User: The target is bacterial thioredoxin: MSNEKIININMENFETEILSYNGAVMVDFWADWCGPCKSLAPTIDQIALELGNDMKVCKINVDENQSLAQQFRVMSIPTVVFFKNGEAVNRFVGVREKSEYLDTMKNL

The starting antibody Fv, numbered sequentially along each chain, is: VH: QVQLVQSGAEVKKPGASVKVSCKAFGYIFTYSRIHWVRQAPGQGLEWVGWINLHSGLTRYAQKFQGRVTMTRDTSISTAYMELSRLRSDDTAVYYCARNVILLPGYVLDYWGQGTMVTVSS VL: DIQMTQSPSSVSASVGDRVTIACQASQSIGSFLNWYQQRPGKAPQLLIYKASTLESGVPSRFSGSGSGTDFTLTINSLQPEDFATYYCQQGVSTPYTFGGGTKLEIK

Reply: All structures and binding outcomes here are predictions from modeled complexes, not measurements.

User: What do heavy-chain L57R and light-chain Y96V do in the first round?

Reply: They make the antibody far more likely to bind, by the model. Neither old residue has a steady target contact. Heavy-chain Arg57, in CDR-H2, only grazes target Asn85, and light-chain Val96 makes no lasting contact, so the gain has no clear structural explanation. This variant becomes the parent sequence.

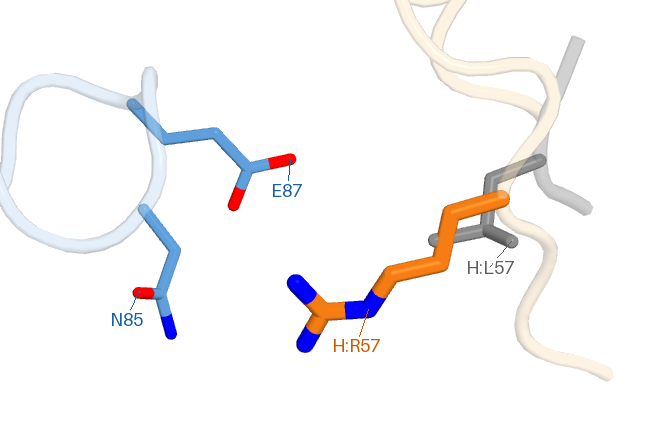
Heavy-chain L57R is shown with target Asn85 and Glu87, with the old side chain gray, the new one orange and target residues blue. Dashes in these pictures mark polar contacts in a single prediction; the discussion ignores those that don't recur across predictions.

User: How about heavy-chain N52G and G105R?

Reply: That pair is expected to hurt badly. Heavy-chain Asn52 hydrogen-bonds to target Glu87, and Gly105 brushes target Ala88. The variant has no reliable pose, but glycine cannot supply that side-chain bond, and arginine may crowd CDR-H3.

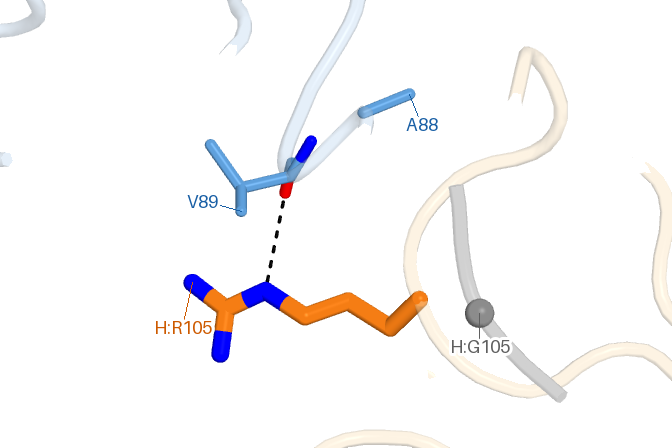
Heavy-chain G105R appears with target Ala88 and Val89.

User: And heavy-chain R98Y with light-chain E55K?

Reply: They come out far behind in the prediction. In the parent sequence, target Arg73 lies near the similarly charged heavy-chain Arg98 and forms a salt bridge with light-chain Glu55. Tyrosine would remove one repulsion while lysine could create another, though the new pose is uncertain.

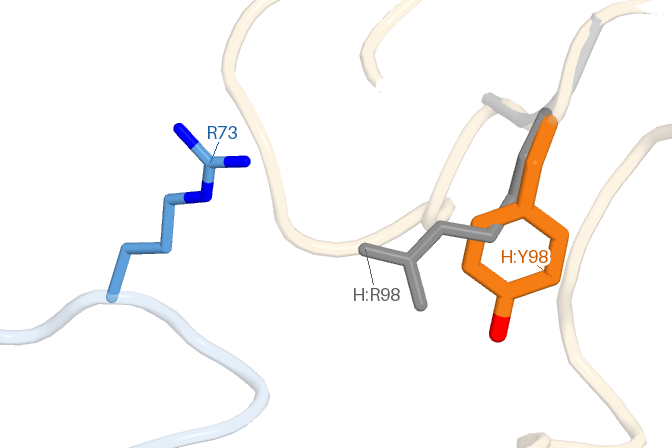
Heavy-chain R98Y is overlaid on the parent pose beside target Arg73.

User: What happens with heavy-chain R33I and L102W?

Reply: Binding is much less likely, by the model. Heavy-chain Arg33, in CDR-H1, pairs with target Glu87, while Leu102, in CDR-H3, nestles against target Phe14, Gln71, Phe72 and Phe83. No dependable pose emerges, but isoleucine lacks the charge, and tryptophan may be too large for that aromatic patch.

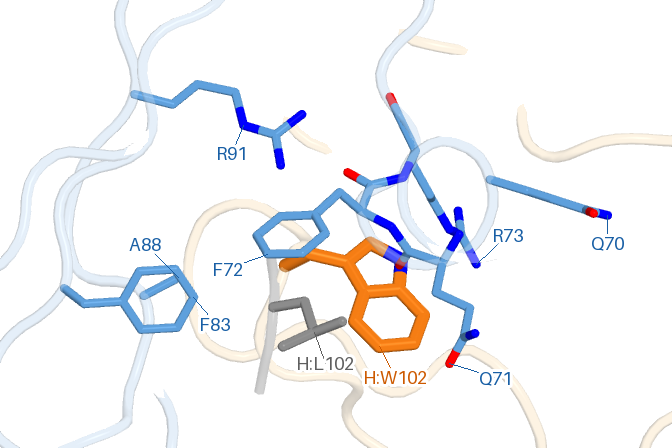
Heavy-chain L102W is overlaid on the parent pose near target Gln71, Phe72 and Phe83.

User: What about heavy-chain Y31T and light-chain V92Y?

Reply: They are predicted to be very harmful. Heavy-chain Tyr31, in CDR-H1, covers target Met11, Phe14, Glu15, Leu19 and Gln71 and hydrogen-bonds to Glu15. Threonine merely skims Phe14 and Gln71, and light-chain position 92 has no steady contact either way. Losing the ring's broad surface probably outweighs the polar contacts gained elsewhere.

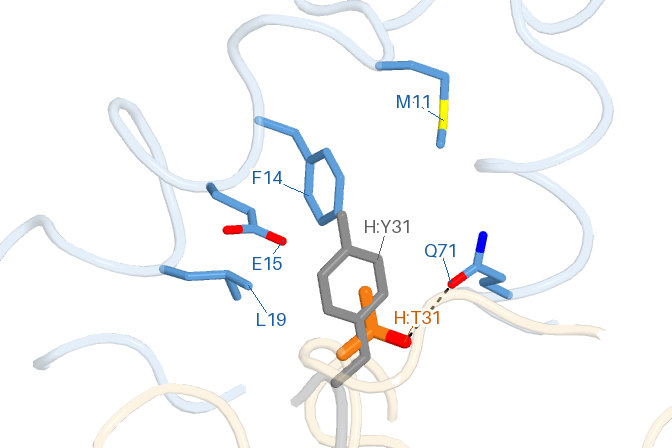
Heavy-chain Y31T is drawn with target Phe14, Glu15, Leu19 and Gln71.

User: How do heavy-chain Y31R and R57K fare with light-chain E55D?

Reply: They fall far behind in the prediction, with no trustworthy pose. Two changes preserve charge, though light-chain Asp55 has less reach toward target Arg73. Heavy-chain Arg31 might pair with target Glu15, but probably fits the neighboring hydrophobic residues less well than tyrosine.

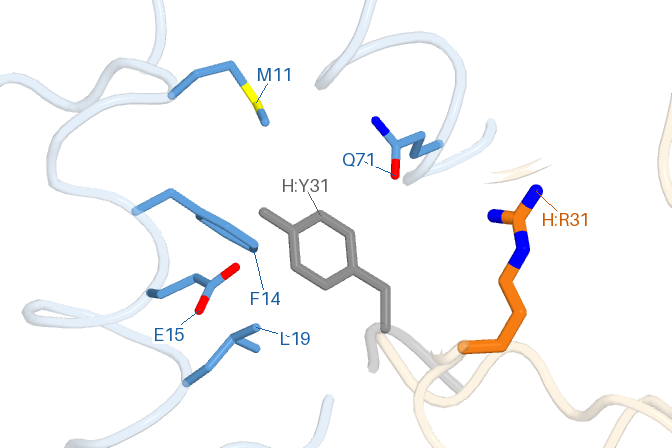
Heavy-chain Y31R is overlaid on the parent pose near target Phe14, Glu15 and Leu19.

User: What of heavy-chain L53P and N99D with light-chain E55Q?

Reply: This set is expected to hurt greatly. Neither heavy-chain position steadily touches the target in the parent sequence, so proline or the new charge may disturb the loops. Light-chain Gln55 cannot form a salt bridge with target Arg73, but without a reliable pose the cause stays open.

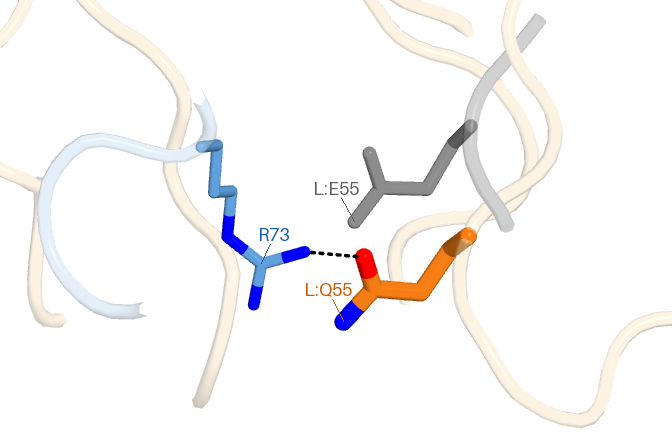
Light-chain E55Q is shown beside target Arg73.

User: And heavy-chain Y31N, R33P and P104V?

Reply: By the model, this variant is far less likely to bind. Its placement is uncertain, but the heavy chain gives up the Tyr31 ring, the Arg33 charge facing target Glu87, and the proline lying along target Ala88 to Arg91. Any of these losses could matter.

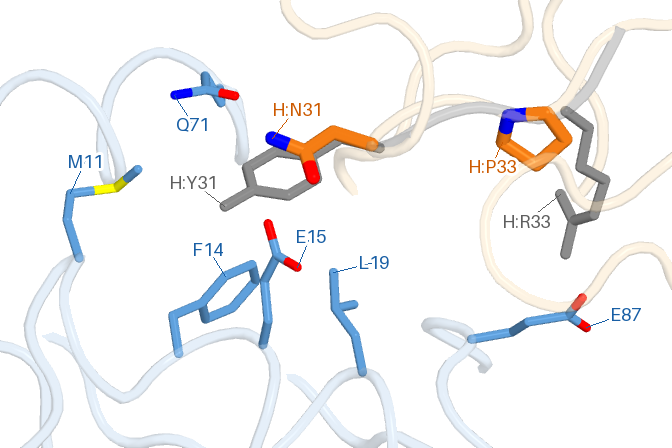
Heavy-chain Y31N and R33P are overlaid on the parent pose with target Phe14, Glu15 and Glu87.

User: What does heavy-chain Y31Q do with light-chain Y49W and T53F?

Reply: The combination is predicted to be strongly harmful. Light-chain Tyr49, a framework residue, brushes target Arg73 and Met75, and light-chain Thr53 brushes Met75. Larger rings may not fit there, and glutamine probably cannot match heavy-chain Tyr31's packing, though no firm pose confirms either idea.

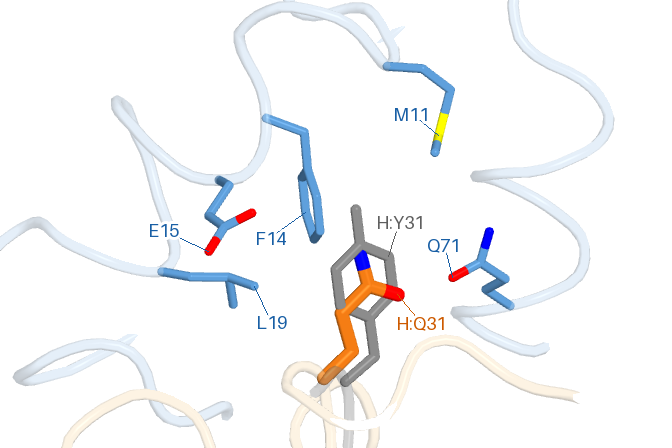
Heavy-chain Y31Q appears with target Phe14, Glu15 and Leu19.

User: How about heavy-chain I28R, L102F and L103E?

Reply: The prediction puts them far behind, and the contacts do not show why. Heavy-chain Arg28 gains a salt bridge to target Glu15, Phe102 keeps leucine's partners, and Glu103 touches the target only lightly, as leucine does. Partly burying glutamate's charge may be costly.

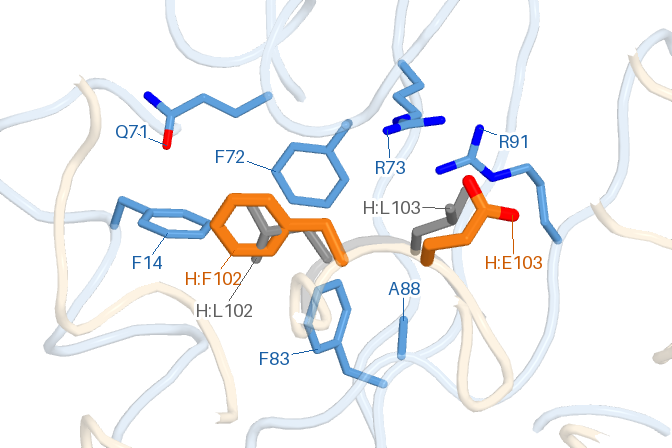
Heavy-chain L102F and L103E are drawn with target Phe72, Arg73, Phe83 and Arg91.

User: What follows from heavy-chain N52R and H54I?

Reply: They are expected to hurt. Heavy-chain Arg52 trades a hydrogen bond to target Glu87 for a salt bridge and also bonds to the target backbone at Leu19 and Gly86. Heavy-chain position 54 shifts from target Leu19 and Ser20 to Glu15 and Leu19, while heavy-chain Pro104 loses target Arg91. The added bonds may not repay the cost of confining a flexible arginine.

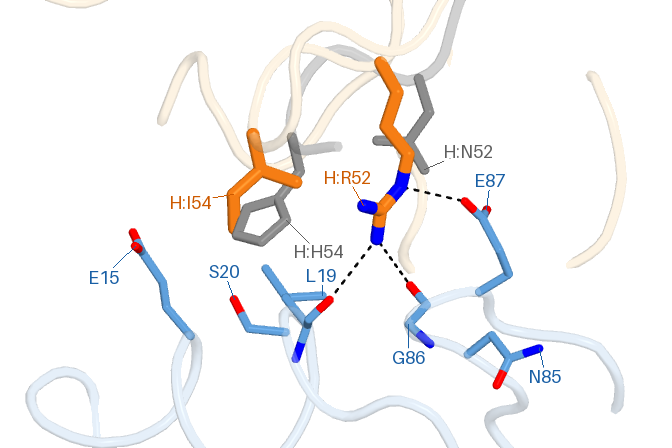
Heavy-chain H54I and N52R appear with target Glu15, Leu19, Gly86 and Glu87.

User: And heavy-chain L102I and D109E with light-chain Y49K?

Reply: These are predicted to be very harmful. Heavy-chain Ile102 keeps target Gln71 and Phe72 but loses Phe14, Phe83 and the backbone hydrogen bond to Arg91, perhaps because it branches nearer the backbone. Heavy-chain Glu109 retains aspartate's salt bridge to target Arg73, but light-chain Lys49 puts positive charge beside that arginine, and light-chain Glu55 loses its bridge.

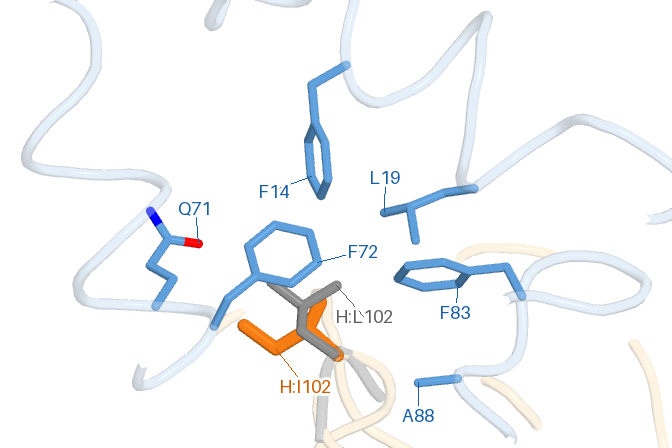
Heavy-chain L102I is shown with target Phe14, Gln71, Phe72 and Phe83.

User: What about heavy-chain N52Y and L103N with light-chain Y49D?

Reply: They leave the antibody much less likely to bind, by the model, and its pose is unresolved. On the heavy chain, Tyr52 may be too bulky to keep the bond to target Glu87, and Asn103 offers less hydrophobic surface near target Phe72. Any attraction between light-chain Asp49 and target Arg73 apparently fails to compensate.

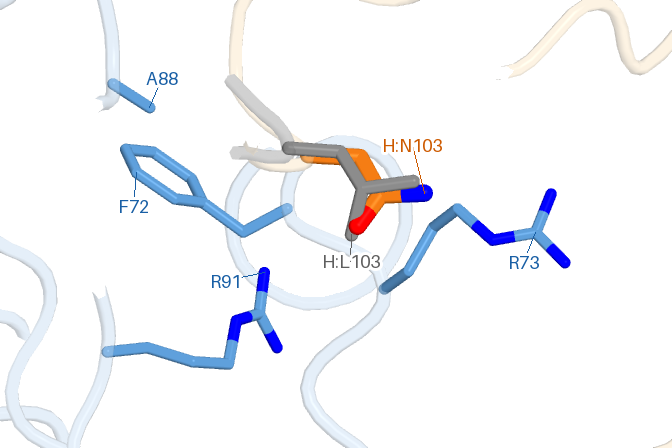
Heavy-chain L103N is drawn with target Phe72, Arg73, Ala88 and Arg91.

User: How does a round with heavy-chain I28T and L103F go?

Reply: It comes out ahead in the prediction, and both changes join the parent sequence. Heavy-chain Phe103 rests against target Arg73, which leucine only grazes, while Thr28 stays peripheral and Ile101 loses target Leu19. Aromatic rings pair well with arginine's flat, charged group, a plausible explanation, although neither change is tested alone.

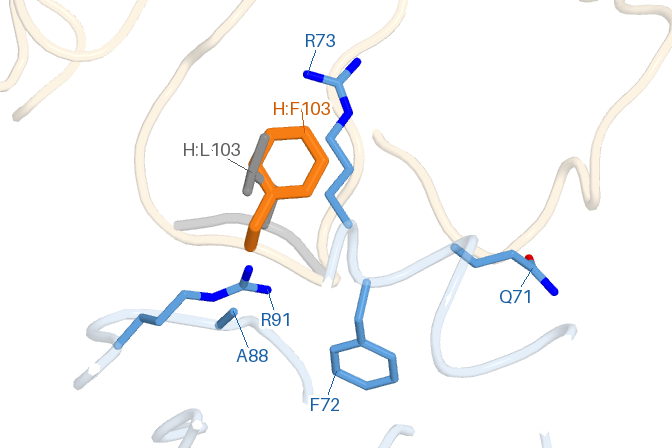
Heavy-chain L103F appears with target Phe72, Arg73 and Arg91.

User: What do heavy-chain H54N and L102F do?

Reply: They are expected to hurt severely. Heavy-chain His54 lies against target Leu19 and Ser20, whereas asparagine just reaches Leu19. Heavy-chain Phe102 keeps most of leucine's contacts but loses target Phe83. Poorer packing at either site could be responsible.

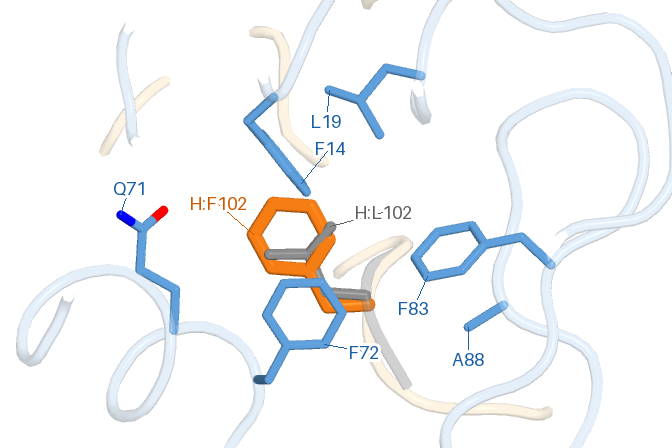
Heavy-chain L102F is shown with target Phe14, Phe72 and Phe83.

User: And heavy-chain V100L with light-chain Y49A and E55N?

Reply: These are predicted to be helpful and enter the parent sequence. Heavy-chain position 100 moves its light contact from target Gln71 to Arg73, and both light-chain positions lose steady contact. Heavy-chain Phe103 gains target Arg91, while Leu102 loses target Phe14 and Pro104 loses target Ala88. Target Arg73 also loses its salt bridges to light-chain position 55 and heavy-chain Asp109. The contacts explain the gain poorly, but suggest those bridges are dispensable here.

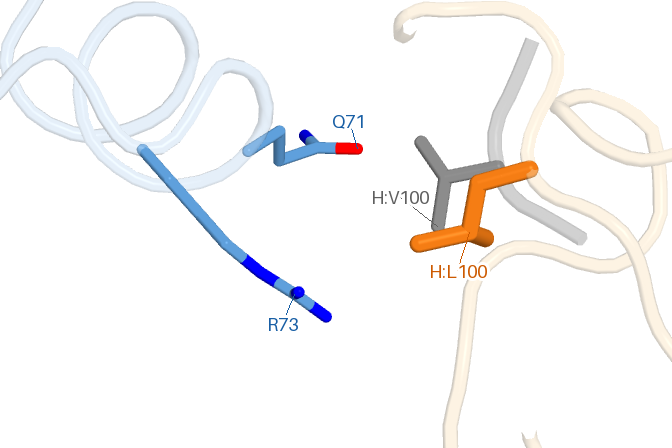
Heavy-chain V100L is drawn with target Gln71 and Arg73.

User: Which design is best overall?

Reply: The one with heavy-chain I28T, L57R, V100L and L103F and light-chain Y49A, E55N and Y96V, which is predicted to be far more likely to bind than the start: VH: QVQLVQSGAEVKKPGASVKVSCKAFGYTFTYSRIHWVRQAPGQGLEWVGWINLHSGRTRYAQKFQGRVTMTRDTSISTAYMELSRLRSDDTAVYYCARNLILFPGYVLDYWGQGTMVTVSS VL: DIQMTQSPSSVSASVGDRVTIACQASQSIGSFLNWYQQRPGKAPQLLIAKASTLNSGVPSRFSGSGSGTDFTLTINSLQPEDFATYYCQQGVSTPVTFGGGTKLEIK

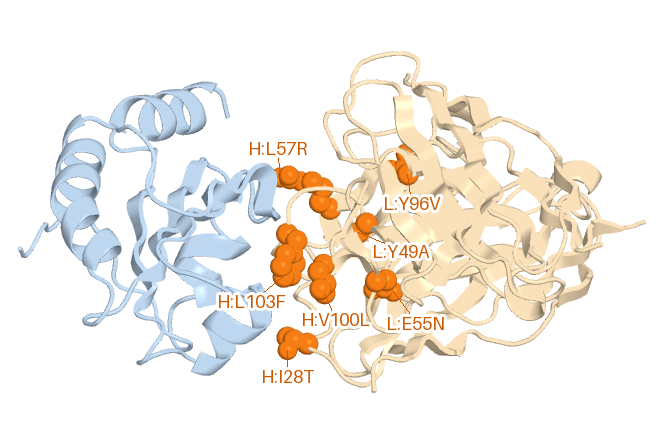
The final complex shows the target in pale blue, the binder in pale orange and the changed side chains as orange spheres.

User: What does this target want from a binder?

Reply: The predictions favor an interface carried by the heavy chain, though each position's role is inferred from grouped changes. Heavy-chain Tyr31 supplies a hydrogen-bonding aromatic side chain for target Phe14, Glu15 and Leu19, with His54 also against target Leu19. Target Glu87 takes a positive charge from heavy-chain Arg33 and a compact hydrogen-bond donor from Asn52.

In CDR-H3, the favored arrangement has Ile101 bonding backbone to backbone with target Ala88, Leu102 fitting target Phe72 and Phe83, aromatic Phe103 meeting target Phe72, Arg73 and Arg91, and Pro104 following the target strand from Val89 to Arg91.

The predictions argue against replacing heavy-chain Tyr31, Arg33, Asn52 or His54, swapping Leu102 even for another hydrophobic residue, or placing light-chain lysines near target Arg73.